Client: My target is a two-component response regulatory protein from Bradyrhizobium, possibly just one domain: MRILVVDDQKDVRAMISMVLRVNQFDVVEAGTATAGLQLFREQAFDAAIVDIYLEESNGLDLVSGLRALMPDLPVVAVSGMSAFDGAAMSDELTRVVYLQKPFRPAELMHAVELARTAVKDNKSAASLSACAG

My starting nanobody is: QVQLQESGGGLVQAGGSLRLSCAASGSLSIFNYLGWYRQAPGKQRELVAVILDGSIDYADSVKGRFTISRDNAKNTVYLQMDSLRPEDTAVYYCNAARGYRVVIFYWGQGTQVTVSS

A model of the two together, with the target as the first chain:
């Protein structure tokens, strides 16, 4: 499984990547929304982890762009704020898992699994075919 | 996996009342967050009413006129809207979530409320 990780904070991005790689995932990192979207167009991904507060852009706008390319993409949105205190919700961002920073490795892995489960109930055959490619 | 569907919208005269319902396809009791939002033409979606861990809060513009409630046995969230005004005209959305640090939101498709003067 290949996961796109987008976070402009290098140390947070490295920690997320290390936890995922220890858990047997392939990880591709991006430091900006623009780089993340370009990588997503160039490679096949099974999930994305996106920081909401990117320095130059709103991470939820990136999620919308990724979901336009893959509507059933499993997504974990990471934020320093509570999901209940966060930015306005978009109607196109259903089944996004929100993970509050700071978090433990187990919470990250739980969030990833919840995100994958949330989309499988709706599009499991199409998602499995994409993963197999 | 839970799906939400709003109903009860429609056209109503100013000063009138409507009751919106939000039916959940699964158990509503697992959610610690239940909310109603609205989006008027050309405006951003805004919070109207919320139940979070049993505490209820409202947007200032609707306090005293709107009441949110839940019925776990019927897996339904309600928005009772009284003393409606033309500025309450919007698409109304319900949402639900559970958790605190790892949270997922479920959104309904919306129901139109139109208040004529």
């Amino acid at each position: 499984m290949r996961i796109l990780v987008v976070d402009d904070q290098k140390d947070v991005r490295a920690m997320i990547s290390m936890v995922l790689r220890v858990n047997q995932f392939d990880v591709v990192e991006a430091g900006t929304a623009t780089a993340g979207l370009q990588l997503f167009r160039e490679q096949a991904f099974d999930a994305a982890i996106v920081d909401i507060y990117l320095e130059e852009s709103n991470g939820l706008d990136l999620v919308s762009g990724l979901r336009a390319l893959m509507p059933d993409l499993p997504v974990v949105a990471v934020s320093g704020m509570s999901a209940f205190d966060g930015a306005a919700m978009s109607d196109e961002l259903t089944r996004v898992v929100y993970l509050q920073k700071p978090f433990r490795p187990a919470e990250l892995m739980h969030a990833v699994e919840l995100a994958r489960t949330a989309v499988k109930d709706n599009k499991s055959a199409a998602s499995l075919s994409a993963c197999a490619g | 996996q839970v799906q939400l569907q709003e109903s009860g919208g429609g056209l109503v005269q100013a000063g009138g009342s409507l009751r919106l319902s939000c039916a959940a396809s699964g158990s509503l009791s697992i959610f610690n967050y239940l909310g109603w939002y609205r989006q008027a033409p050309g405006k951003q979606r805004e919070l109207v009413a919320v139940i979070l861990d049993g505490s209820i809060d409202y947007a200032d513009s609707v306090k005293g006129r709107f009441t949110i409630s839940r019925d776990n046995a019927k897996n339904t969230v309600y928005l009772q809207m009284d003393s409606l005004r033309p500025e309450d005209t919007a698409v109304y959305y319900c949402n639900a979530a559970r958790g605190y640090r790892v949270v997922i939101f479920y959104w309904g498709q919306g129901t139109q409320v139109t208040v004529s003067s």

Where do they meet?

Consultant: Binder CDR3 pairs with the target strand bearing Y98 and Q100, and its side chains reach the target's F84 loop and the helix spanning E107 to L114. Structures and binding effects here are all computed, not measured. Numbering is sequential along each chain, without an antibody scheme.

Client: Call the best design so far the template. Suppose L52I and R101L were present. Would it bind more poorly?

Consultant: Yes, far more poorly, by prediction. Binder L52, in CDR2, rests on target F84. Binder R101, in CDR3, hydrogen-bonds to the backbone of target Q100 and P102 and forms a salt bridge with E107. Leucine's side chain can do neither, though either mutation could be responsible.

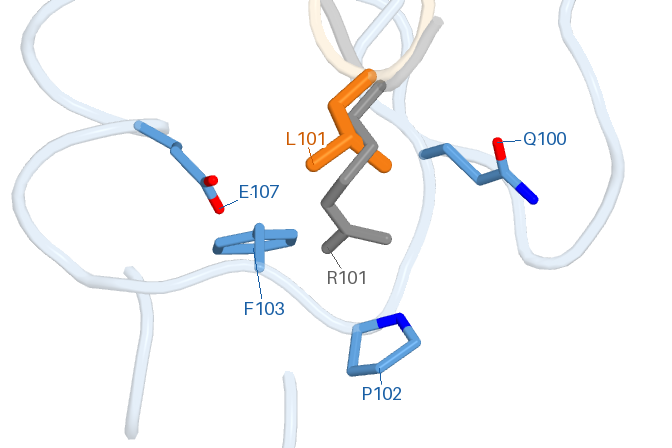
R101L is shown with the old side chain gray, the new one orange, and target Q100, P102, F103 and E107 blue. Here and below, any dashes link polar atoms that lie close in one sampled model; the text follows the consensus of the predictions, so the two can differ.

Client: Can I order R101S with V103L without worrying about losing binding?

Consultant: No, predicted binding drops sharply. Serine lacks arginine's reach and charge. Binder V103 pairs its backbone with target Y98 and touches A83 and F84, where leucine may fit badly. This candidate has no reliable placement, so that is inference.

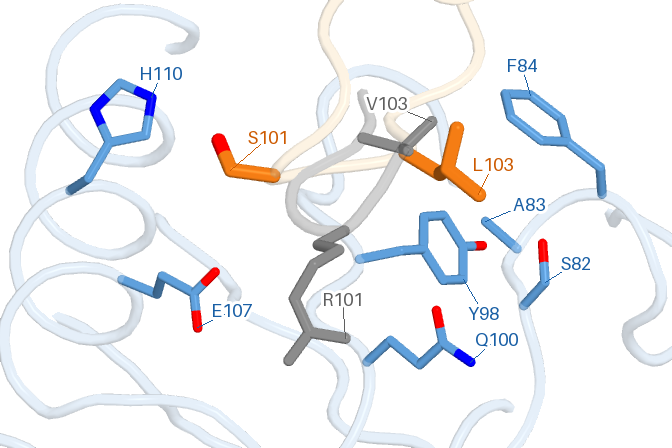
R101S and V103L are overlaid on the template's pose near target A83, F84, Y98 and E107.

Client: Is Y33T with I104F an upgrade over the template?

Consultant: No, it's a predicted downgrade. Binder Y33, in CDR1, lies against target F84, while CDR3's I104 meets target R95, V97 and L114. Threonine removes one ring and phenylalanine adds another, but the new contacts are too uncertain to say which matters.

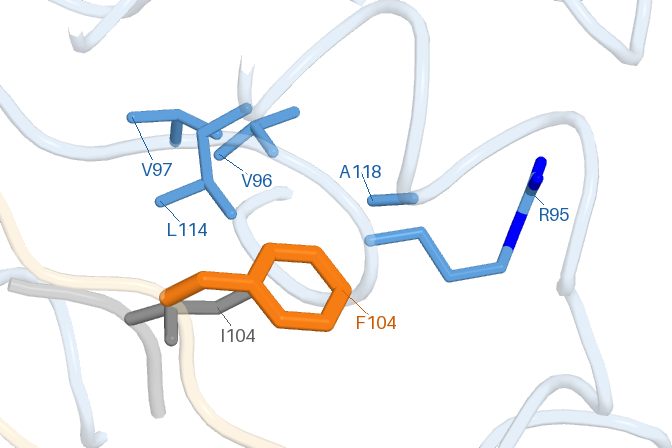
I104F is shown beside target R95, V97 and L114.

Client: Could G99R with V102G weaken the interaction?

Consultant: Yes, the prediction is much weaker binding. Binder V102 sits against target H110 and A111, and glycine would remove that packing and perhaps loosen CDR3. Binder G99 only grazes target F84, but may have no room for arginine.

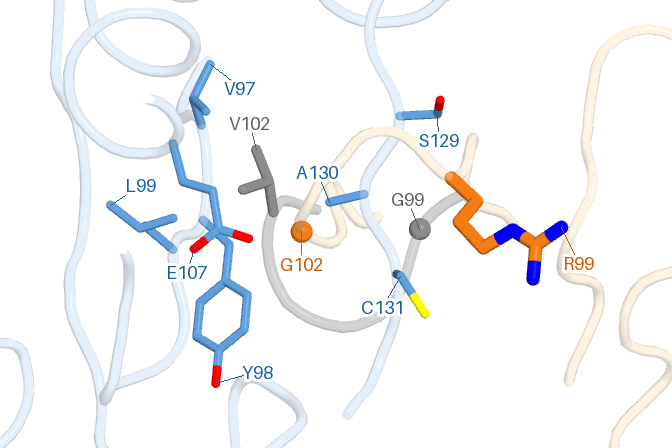
G99R and V102G appear with target V97, Y98, L99 and E107.

Client: Suppose I104D and F105W were present. Would this be a poorer binder?

Consultant: Yes, a much poorer one is expected. Aspartate would bring charge against the target's nonpolar V97 and L114, despite nearby R95. Binder F105 nestles among target A83, F84, M89 and Y98, where tryptophan may be too bulky.

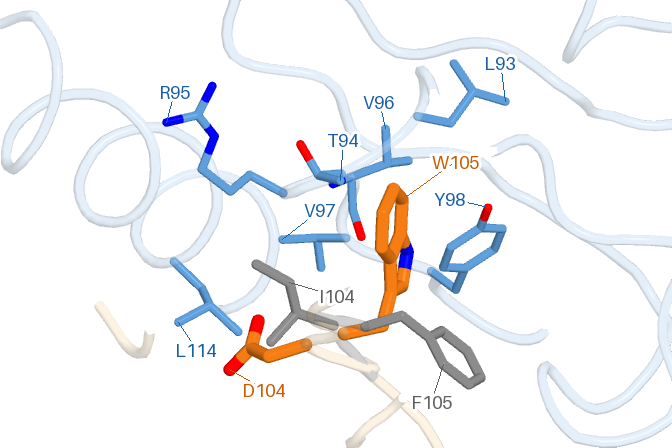
I104D and F105W are overlaid on the template's pose near target R95, V97, Y98 and L114.

Client: Can I order I30S with V102P and keep binding?

Consultant: No, modelled binding falls. Binder I30, in CDR1, has no consistent target contact. Proline restricts the backbone, and at binder position 102 it could distort the neighbors that pair with the target strand, although no dependable structure confirms this.

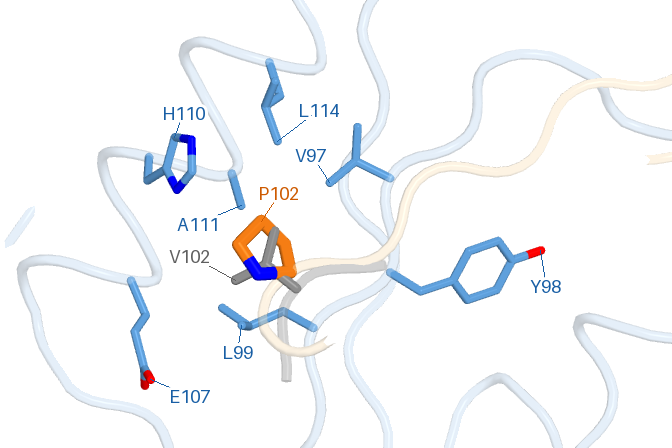
V102P is shown with target Y98, H110 and A111.

Client: Is F31L with L52I an upgrade?

Consultant: No, it computes as a downgrade. Binder F31 makes no lasting target contact but might support CDR1's shape. Isoleucine branches closer to the backbone than leucine, which could alter how binder position 52 meets target F84. The new geometry is unresolved.

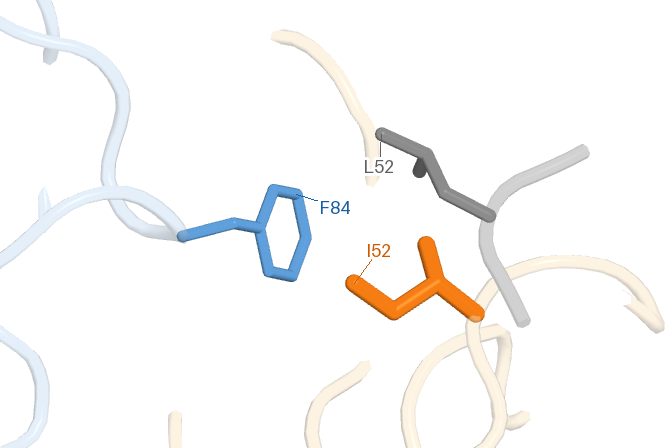
L52I is shown beside target F84.

Client: Could R101W with V103F weaken binding?

Consultant: Yes, a large loss is predicted. Tryptophan cannot form the salt bridge to target E107, and phenylalanine may crowd target A83 and F84. Both positions also provide backbone pairing, so large rings could disturb how CDR3 lines up.

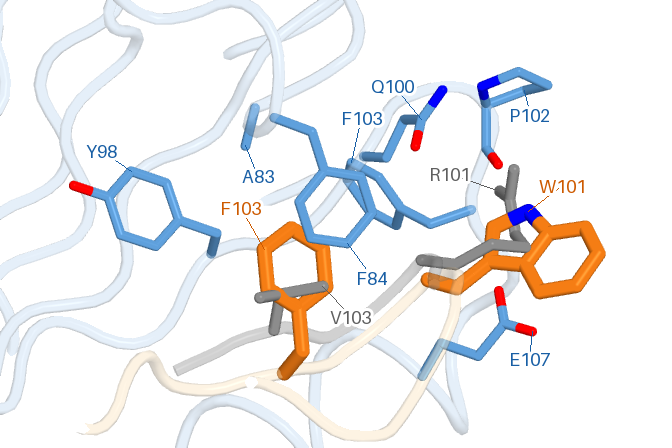
R101W and V103F appear with target F84, Y98, Q100 and E107.

Client: Suppose the candidate carried A97F and I104D. Would it bind less well?

Consultant: Yes, far less well in the predictions. Binder A97, at the base of CDR3, just brushes target F84 and may lack space for a ring. Aspartate again replaces a hydrophobic contact with target V97 and L114, making it a suspect, though it never appears alone.

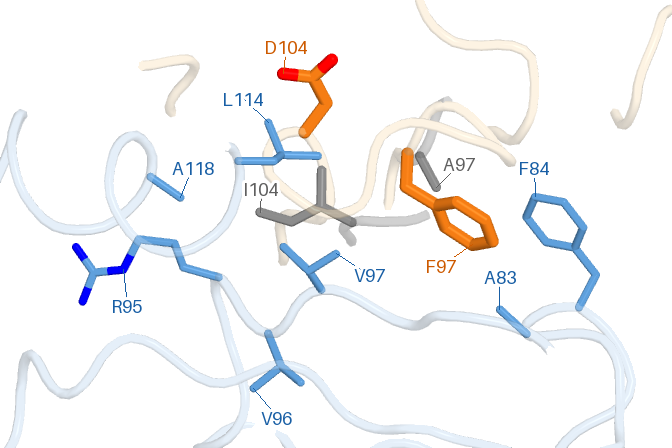
A97F and I104D are overlaid on the template's pose near target F84, R95, V97 and L114.

Client: Can I order G99D with R101Y without risking binding?

Consultant: No, expect a steep drop. The pair removes a positive charge and adds a negative one in a loop that approaches the target's acidic E107. Replacing glycine may also restrict CDR3's bend. Neither explanation has a trustworthy pose behind it.

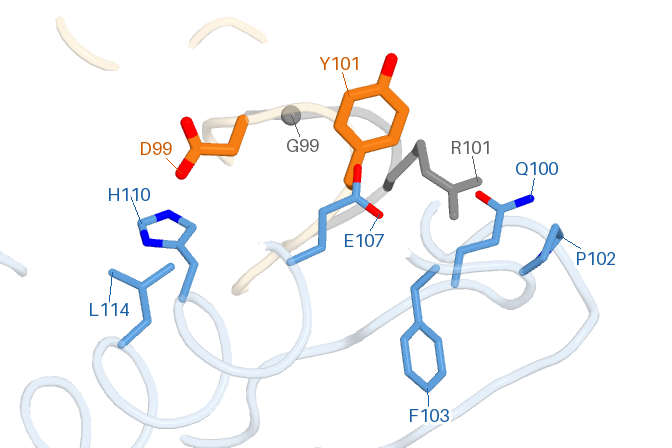
G99D and R101Y are shown with target Q100, P102, E107 and H110.

Client: Is I51Y with R101K an upgrade over the template?

Consultant: Yes, it's a predicted upgrade, and both mutations enter the template. Binder K101 keeps hydrogen bonds to the backbone of target Q100 and P102 and lies along target Q100, F103 and E107, without arginine's salt bridge. A slimmer positive side chain may suit this spot. Binder position 51, in CDR2, has no steady target contact before or after, but could contribute indirectly.

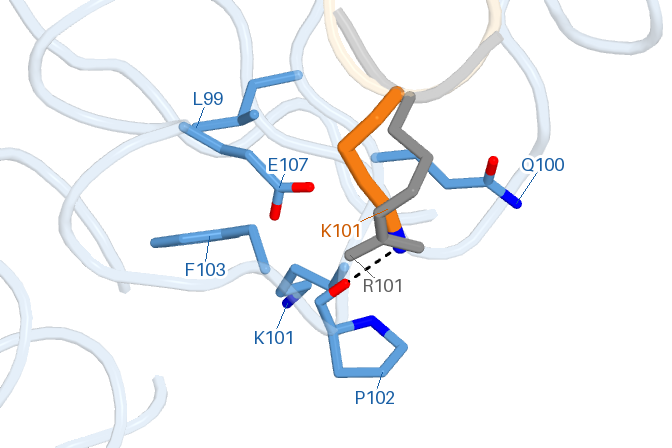
R101K is shown beside target Q100, P102, F103 and E107.

Client: Could Y100L with V102L weaken this template's interaction?

Consultant: Yes, computed binding is far weaker. Binder position 100 only skims target F84 and Q100 either way. Binder L102 keeps target H110 and A111, loses E107, and adds V97, L99 and L114. Binder K101 even gains a salt bridge to target E107, so the contacts don't explain the loss.

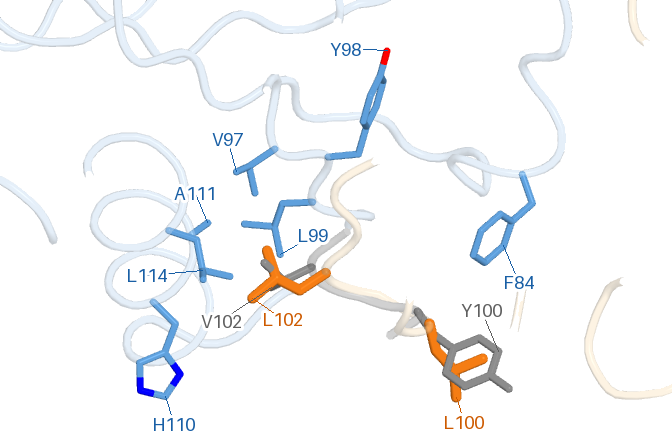
Y100L and V102L appear with target F84, L99, H110 and L114.

Client: Suppose Y33F and F105Y were present. Would binding be poorer?

Consultant: Yes, much poorer as modelled, with no clear placement. In the template, binder Y33 and F105 both touch target F84 and M89. One loses a hydroxyl and the other gains one, and burying that new polar group in a greasy patch could be costly.

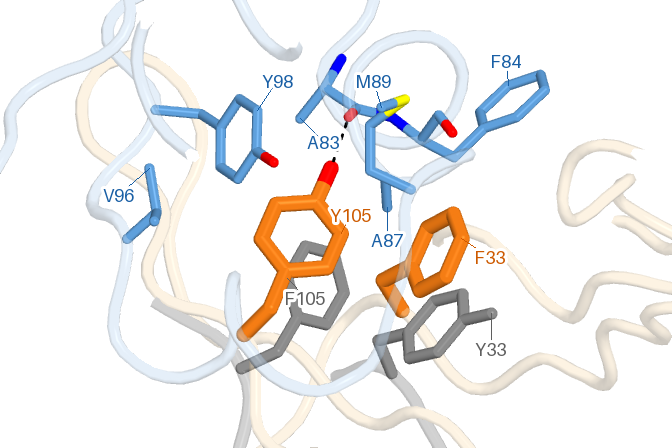
Y33F and F105Y are shown with target A83, F84, M89 and Y98.

Client: Can I order K101R with V102I without losing binding?

Consultant: No, predicted binding falls a long way. Arginine regains its salt bridge to target E107 and isoleucine adds target L99, while binder A97 loses its packing against target F84. Both enlargements of binder V102 accompany losses, suggesting a size limit, but neither is isolated.

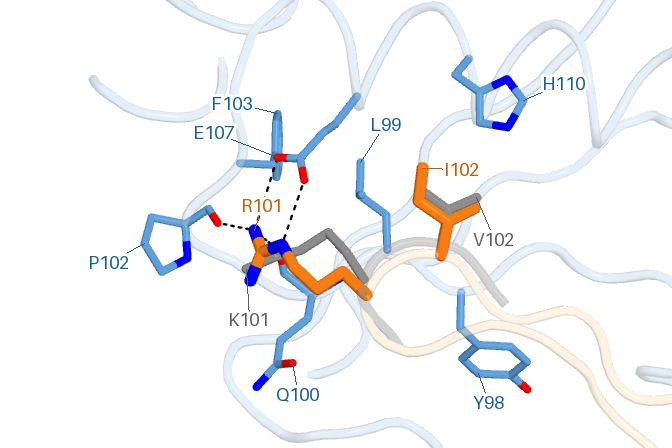
K101R and V102I appear with target L99, Q100, E107 and H110.

Client: Is Y33F with L52I an upgrade?

Consultant: No, it's a large predicted downgrade. Binder F33 still touches target F84 and M89, and binder I52 still touches F84, so the contacts offer no explanation. Both mutations recur from other losing candidates, and either could matter.

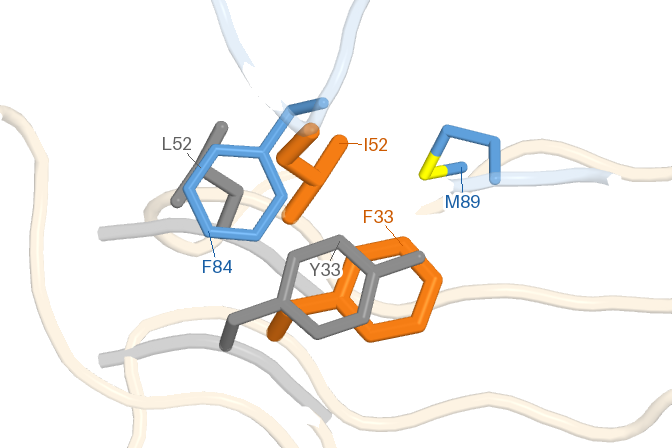
Y33F and L52I are shown beside target F84 and M89.

Client: Could Y33L with I104F weaken the interaction?

Consultant: Unlikely; the pair is predicted to strengthen it and joins the template. Binder F104 keeps target R95, V97 and L114 and extends to V96 and A118, plausibly filling the space between strand and helix. Binder L33 retains target F84 but releases M89. In the framework, Q39 gains a hydrogen bond to target D91 and Q44 meets target M89 and S90, while binder K101 loses its packing against target Q100. Since I104F loses alongside Y33T on the starting template, any benefit seems to depend on context.

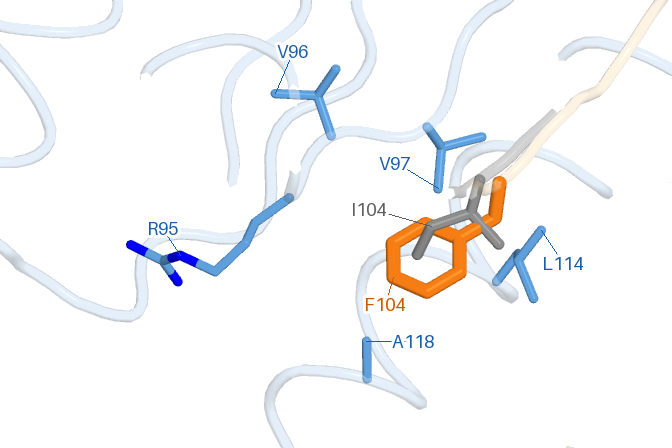
I104F is shown with target R95, V96, V97, L114 and A118.

Client: Which design is best overall?

Consultant: The one carrying Y33L, I51Y, R101K and I104F: QVQLQESGGGLVQAGGSLRLSCAASGSLSIFNLLGWYRQAPGKQRELVAVYLDGSIDYADSVKGRFTISRDNAKNTVYLQMDSLRPEDTAVYYCNAARGYKVVFFYWGQGTQVTVSS

Its predicted binding is far better than the start's, with moderate confidence in the interface.

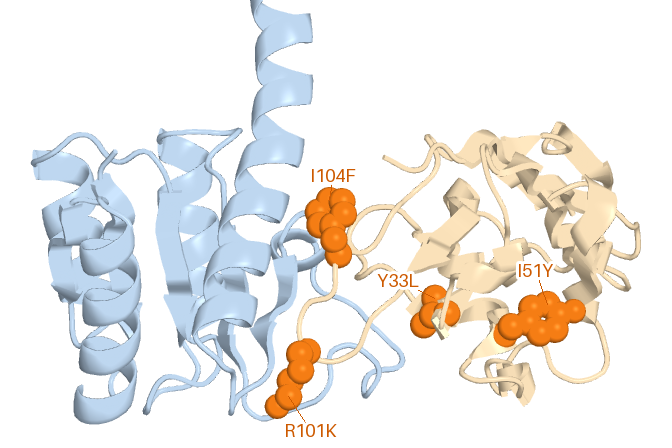
The whole complex shows the target pale blue, the binder pale orange, and side chains changed from the start as orange spheres.

Client: What does this target want from a binder?

Consultant: The predictions favor a CDR3 whose positions 101 and 103 pair with the target strand's backbone. They favor lysine at binder 101 near target E107, compact valines at 102 and 103, and phenylalanines at 104, between strand and helix, and 105, against the target's F84 loop. Binder L33 and L52 help surround F84, while framework Q39, Q44, R45, L47 and W107 engage the target stretch from A87 to T94.

They argue against uncharged replacements at binder 101, resizing either valine, aspartate at 104, larger rings at 105, and G99 substitutions, Y33F or L52I. Every candidate pairs two mutations, so each single-position preference remains an inference.